The target is a phage transcriptional regulator.

Target sequence: MELFEVYDGKASVQAVRDFFMQDDPDHPRNYWRIKRRYEAMYSLGGYSGDVTGVRGSRGNYTEDKLLDGNVYERALKAIVRGLHGCTHQSQEILNARYLSPEDEREKVWHLSNRLGLTGGDRYQRADYQACYEFADAMDVIVPRYRVDEVIPQFLRKRNEKGTKQE

Starting binder, a 72-residue minibinder: MEEEFDEEEYEEMTKFLEELEEEFVAEAEEAFESGLISEEEFEKKFEKFFEEYYEFSEKLFDLYMDAEEDAQ

Predicted starting complex, target first:
Amino acid sequence: MELFEVYDGKASVQAVRDFFMQDDPDHPRNYWRIKRRYEAMYSLGGYSGDVTGVRGSRGNYTEDKLLDGNVYERALKAIVRGLHGCTHQSQEILNARYLSPEDEREKVWHLSNRLGLTGGDRYQRADYQACYEFADAMDVIVPRYRVDEVIPQFLRKRNEKGTKQE
Amino acid sequence: MEEEFDEEEYEEMTKFLEELEEEFVAEAEEAFESGLISEEEFEKKFEKFFEEYYEFSEKLFDLYMDAEEDAQ
Repeated sequence: MELFEVYDGKASVQAVRDFFMQDDPDHPRNYWRIKRRYEAMYSLGGYSGDVTGVRGSRGNYTEDKLLDGNVYERALKAIVRGLHGCTHQSQEILNARYLSPEDEREKVWHLSNRLGLTGGDRYQRADYQACYEFADAMDVIVPRYRVDEVIPQFLRKRNEKGTKQE
Repeated sequence: MEEEFDEEEYEEMTKFLEELEEEFVAEAEEAFESGLISEEEFEKKFEKFFEEYYEFSEKLFDLYMDAEEDAQ
């Protein structure tokens, strides 16, 4: 499913999969990192830099953490909003395979059975569609929530084919 | 031409996978119900089959998607 040949569907879907699946230092814009940062900032959220004032930079650091915590909270809300912009089948797939931690992920054949996606590559098509729907929904949500710092642009344009448009 | 051939082969492989799954399930269920294999053997057979099945179906889907991109 590609929208008017403007977007690279495979690259867009891969960007979504990377966001949920590659939790490592080379992929700092990652869903699980956002969750960990949110939880860390929550425990520091009420701290006003009442440390001694010995170093002013420590107070600035606390204020920077509060601002970062706001971005992580907004990011999680944006992801929920993007999920709810998908079709019901896609929401089931995203919840079961992408928003679930690895030890809680539903096995593909179980999910395929309960969603009626058995046979051939029906699950693969539905999984691809779910990731693309999420990429499409998030394209307008990420800037609206001002979370591009921590959530990448998922919709990838095809290579500029002879024109540079901006 | 090449787009039509790729689609026909894709559909043939899709039907092949569907038939393979149906045959496997029927055979595994019959073996279990007749006592030829235990419940543990049945579950292992299912997991092994579908692990390989979805690897194959994923590669088939990826090849189709790559062919569509190259044709553009």

All the structures and effects described here were computed, not measured, and real binding may differ.

The first step was F50Y/E69D, and this variant was predicted to bind the target about as well as the starting design. Both positions lie on the binder's second helix. F50 had packed against the target's W109, and tyrosine, the same ring with a hydroxyl added, did likewise. E69 had rested against the target's K10, with its negative charge close to that of the target's D8. The shorter aspartate only grazed K10 and R158. Each swap preserved the basic chemistry of its position, which may be why so little changed. The starting design stayed in place.

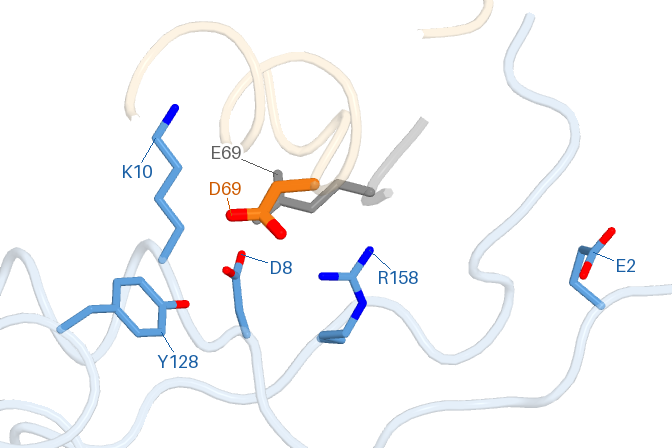
E69D near the target's D8, K10 and R158, with the old side chain in gray, the new one in orange and target residues in blue. The close-ups each come from a single predicted structure, whose polar contacts are dashed; only those that persist from model to model count as bonds in the text.

Next came F46A, which probably bound the target better, going by the prediction. F46, on the second helix, had made no steady contact with the target despite its size, whereas the alanine packed against the target's W109. Nearby, the binder's E43 gained a hydrogen bond to the target's H110, and the binder's E47 now packed against K107. One reading is that the bulky ring had been in the way, and a methyl group let this stretch of helix settle against the target. F46A became the best design so far.

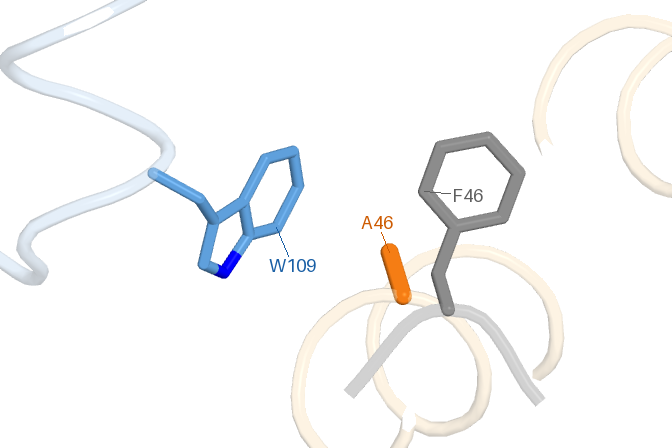
F46A beside the target's W109.

With the swap E47D added, predicted binding was enhanced. The glutamate had packed against the target's K107 and formed a salt bridge with it. Aspartate did both and added a hydrogen bond to the target's W109. It carries the same charge on a side chain one carbon shorter, which seems to have placed it where it could serve both partners. At the far end of the helix, the binder's E69 also stopped crowding the target's D8. The best design so far now carried F46A/E47D.

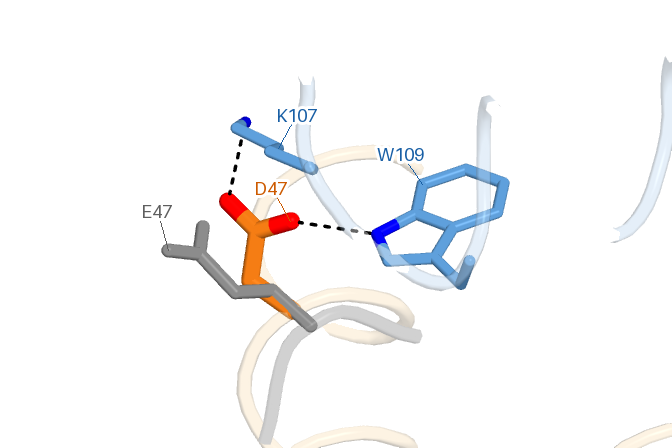
E47D with the target's K107 and W109.

The model said that E3K left the strength of the interface intact. Position 3 lies in a loop at the start of the binder, and neither glutamate nor lysine made steady contact with the target from there. Reversing a charge can matter a great deal beside a charged partner, but this position apparently had none. The swap was not kept.

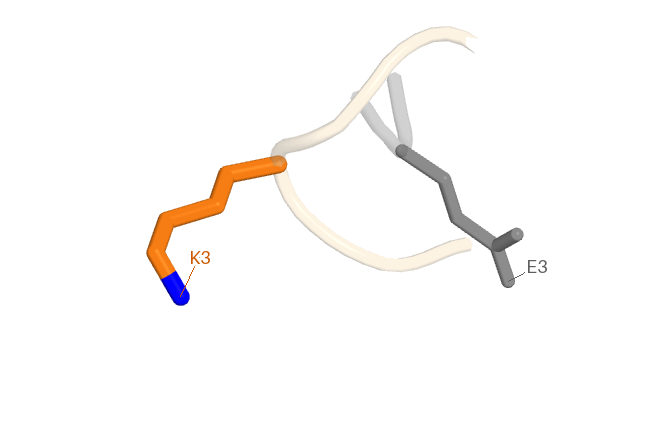
E3K, with the old binder laid onto the new pose and no target residue close enough to draw.

Carrying Y54H, the binder was about unchanged in predicted binding compared with the best design so far. Y54, midway along the second helix, had packed against the target's V108 and W109 and formed a hydrogen bond with S112. Histidine's smaller ring kept both packing contacts but not the bond, which suggests that the link to S112 was dispensable. Farther along the helix, the binder's M65 and E69 lost their contacts with the target's K10, and E69 came near D8 again. The tyrosine stayed.

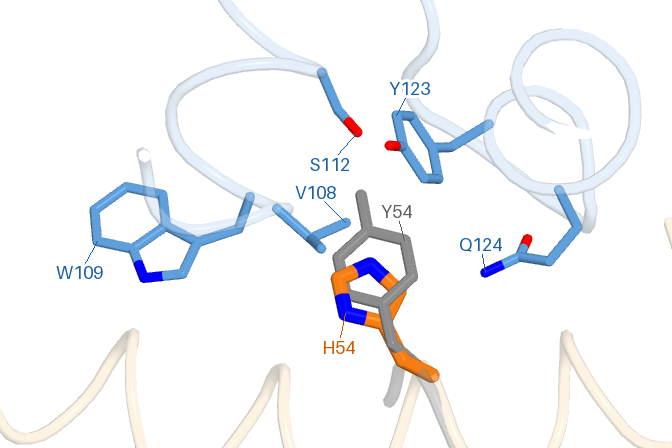
Y54H among the target's V108, W109, S112, Y123 and Q124.

The Y53F/L60R variant was predicted to bind the target worse. On the second helix, Y53 had made a hydrogen bond to the backbone of the target's G120. Phenylalanine lacks the hydroxyl for that bond and only brushed the glycine. L60 had packed against the target's D121, and although an arginine could in principle pair with that aspartate, it found no steady contact.

The losses spread to other binder residues. S57 gave up its own bond to G120, and Y10 and Y64 lost their hold on the target's R125, while T14 and E18 gained packing against G120. A looser fit around this target loop could explain the drop, but the blame cannot be divided between two swaps made together. Neither was kept.

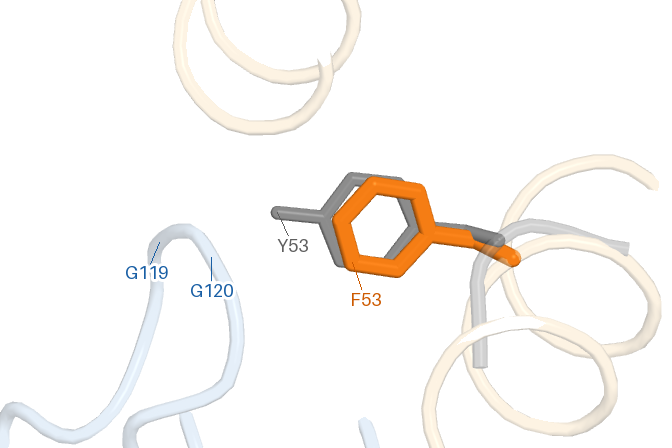
Y53F next to the target's G119 and G120.

Q72K, by the prediction, probably bound the target about equally well. The glutamine at the binder's very end had made only glancing contact with the target's E5. Lysine brought a positive charge near the target's R158, which is also positive, while the binder's E69 traded its salt bridge with K10 for one with R158 and drew close to D8. These rearrangements either cancelled out or counted for little at so peripheral a site. The swap was set aside.

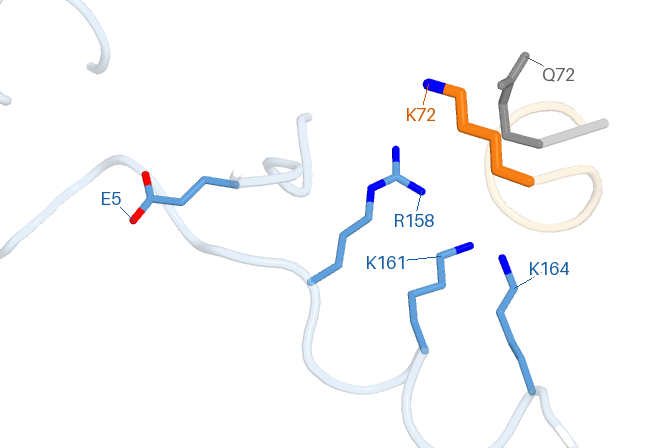
Q72K with the target's E5, R158, K161 and K164.

With Q72V at the same position, predicted binding was preserved. Valine lost the faint contact with the target's E5 and made no steady one in its place. Polar, charged and hydrophobic residues had now given much the same result here, so the binder's tip seemed to contribute little. The best design so far still carried only F46A/E47D.

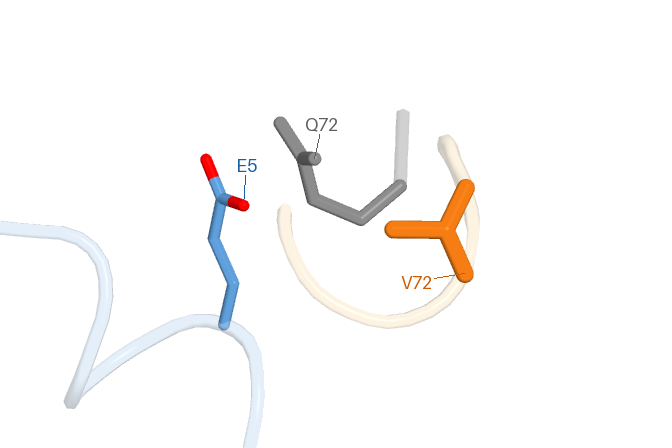
Q72V near the target's E5.

The model said that Y53M/M65F greatly weakened the interface. Before the swaps, Y53 had bonded to the backbone of the target's G120, and M65, later in the same helix, had packed against the target's K10 and Y128. Methionine cannot stand in for a tyrosine hydroxyl, and a rigid phenyl ring may fit poorly where a flexible methionine lay. The model could not place this binder on the target with confidence, however, so there were no reliable new contacts to show which swap did the damage. Both were dropped.

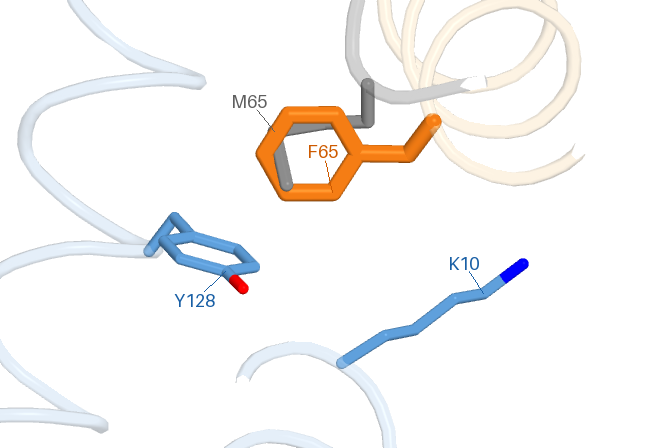
M65F with the target's K10 and Y128.

Carrying F50W/L60V, the binder was heavily impaired in predicted binding. Tryptophan at position 50 still packed against the target's W109, as phenylalanine had. At position 60, the shorter valine was left with just a light touch on the target's D121, where leucine had packed. These modest contact changes do not explain so large a drop. The larger ring may have been an awkward fit, or valine may have suited the helix and the interface less well than leucine. The pair was not carried forward.

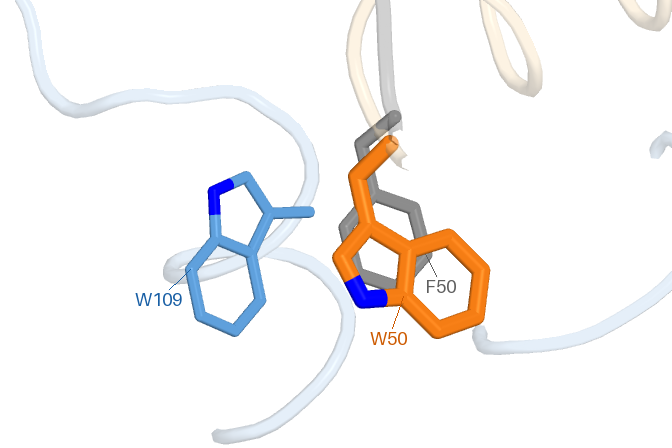
F50W against the target's W109.

The S57L variant was predicted to bind the target about as well as the best design so far. The serine, on the second helix, had made a hydrogen bond to the backbone of the target's G120. Leucine packed against D121 and Q124 instead. The binder's Y10 and E18 gained packing too, but Y10 lost its hydrogen bond to the target's R125, E43 its salt bridge with K107, and Y53 its bond to G120.

Added packing seems to have roughly offset the missing polar contacts. Since the Y53 bond disappeared here at no clear cost, its loss alone may not explain the earlier drops involving that position. The serine stayed.

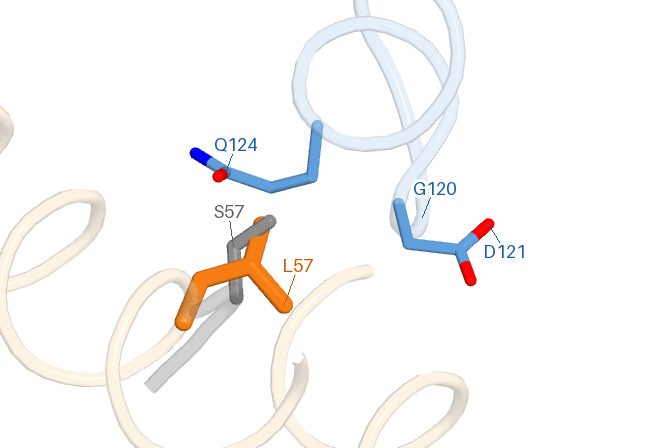
S57L facing the target's G120, D121 and Q124.

E69K probably bound the target about equally well, according to the model. The glutamate had formed a salt bridge with the target's K10, whereas lysine could form none with that residue and scarcely reached it. The bridge had already come and gone in other steps, and its loss again made little difference, as might be expected of an exposed charge pair near the end of a helix. The swap was not adopted.

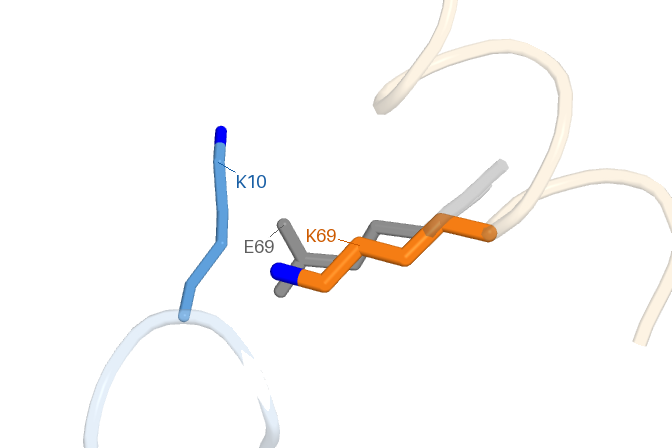
E69K near the target's K10.

In the double mutant T14N/E18A, predicted binding was enhanced. Both positions are on the binder's first helix, and neither had made steady contact with the target in the best design so far. Asparagine now formed a hydrogen bond with the backbone of the target's D121, and alanine packed against G119. The binder's S57 exchanged its bond to G120 for packing on D121, while E69 left K10 for the vicinity of D8.

Glycines leave a loop's backbone exposed, so a small side chain that allows a close approach and an amide that can bond to the backbone both make chemical sense here. Either swap, or both, may have produced the gain. They joined F46A/E47D in the best design so far.

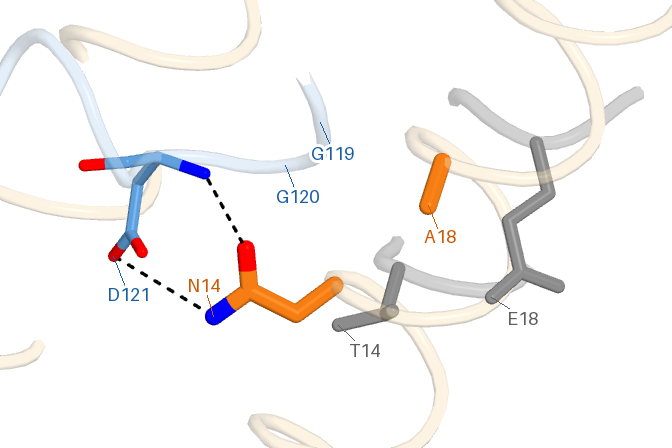
T14N and E18A along the target's G119, G120 and D121.

The model said that F50D sharply weakened the interface. Where phenylalanine had packed against the target's W109, aspartate touched both V108 and W109 and formed hydrogen bonds with their backbone. But the binder's E43 lost its salt bridge with K107 and its bond to H110, and the binder's D47 lost its bond to W109. Partly burying a charge in place of an aromatic ring is usually costly, and here it also seems to have unsettled the neighboring polar contacts. The new backbone bonds evidently did not make up for that, and F50 stayed.

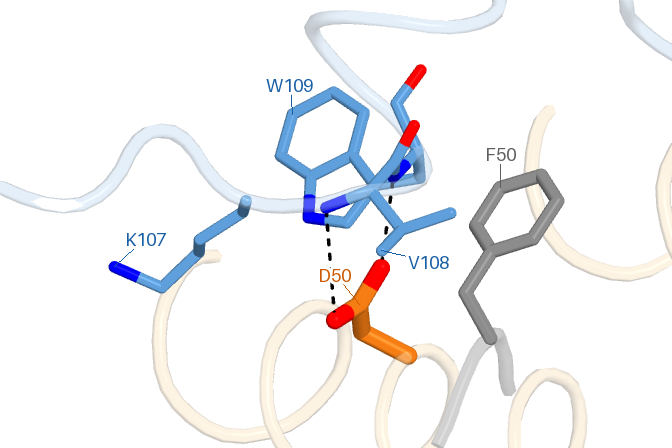
F50D with the target's K107, V108 and W109.

Carrying M13L/E58A, the binder was essentially unchanged in predicted binding. Position 13, on the first helix, had no steady target contact with either side chain. On the second helix, E58 had packed against the target's Q124, which alanine hardly reached. The binder's S57 shifted its packing from D121 to Q124, N14 gained packing on D121 and Y54 on Y123, while Y10 lost its bond to R125 and L17 its contact with G120. The neighbors appear to have absorbed the change, and neither swap was kept.

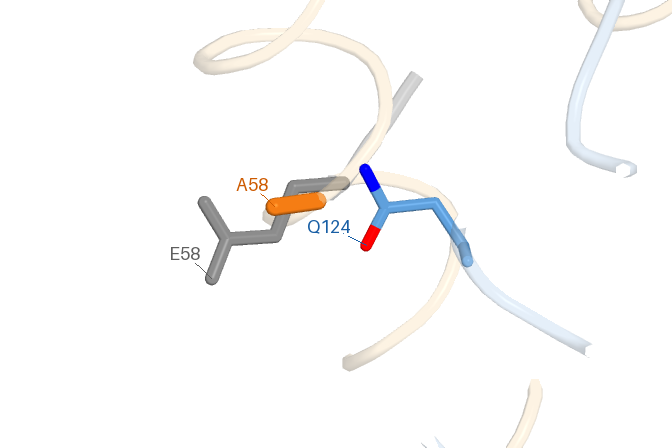
E58A beside the target's Q124.

The V25F/Y54E variant was predicted to bind the target about as well as the best design so far. V25, on the first helix, had made no steady target contact, but the longer phenylalanine reached the target's W109. Replacing Y54 with glutamate gave up packing on W109 and the bond to S112, kept the contact with V108, and added a hydrogen bond to the backbone of W109. The new ring may have made up for the one removed, although neither swap was tried alone. The pair was not adopted.

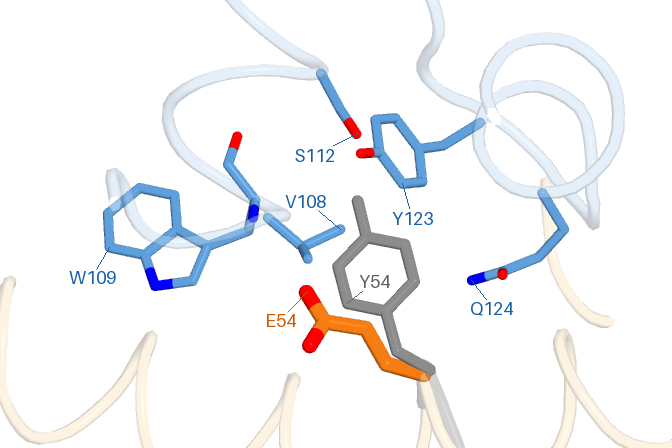
Y54E among the target's V108, W109, S112, Y123 and Q124.

The best design overall was therefore T14N/E18A/F46A/E47D. It was predicted to bind far better than the starting design, with a confidently modelled interface.

Final binder: MEEEFDEEEYEEMNKFLAELEEEFVAEAEEAFESGLISEEEFEKKADKFFEEYYEFSEKLFDLYMDAEEDAQ

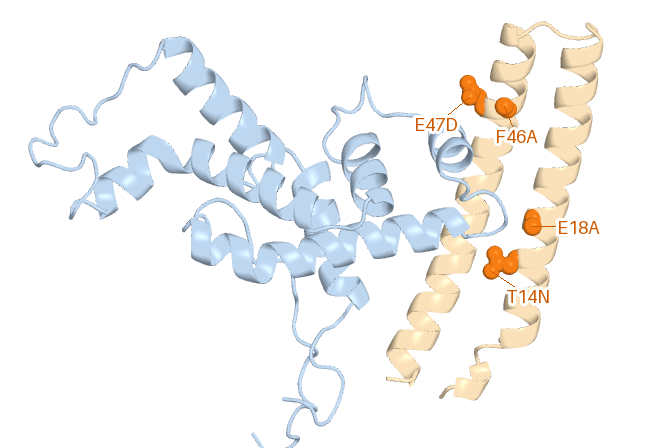
The whole final complex, with the target in pale blue, the binder in pale orange and the side chains that differ from the start as orange spheres.

Against this target, the predictions favor a close fit around W109. On the binder, that means a small residue at 46, a short acidic one at 47 to engage the target's K107 and W109, and E43 to reach K107 and H110. Position 50 suits phenylalanine, with tyrosine apparently tolerated. Aspartate there is one to avoid, and tryptophan is suspect, though it was only tried alongside L60V. Position 54 also lies against this patch but is more forgiving.

Along the target's G119 to D121 loop, the predictions favor asparagine at binder position 14 together with alanine at 18, accompanied by packing from L17 and backbone hydrogen bonds from E21 and Y53. Y53, L60 and M65 are safest left alone, since every pair of swaps that touched them lowered predicted binding. The binder's Y10, F61, Y64 and M65 cover the target's stretch from D121 to Y128, though the first three were never varied. Positions 57 and 58 showed some latitude, and changing charges at 3, 69 or 72 offered no predicted gain.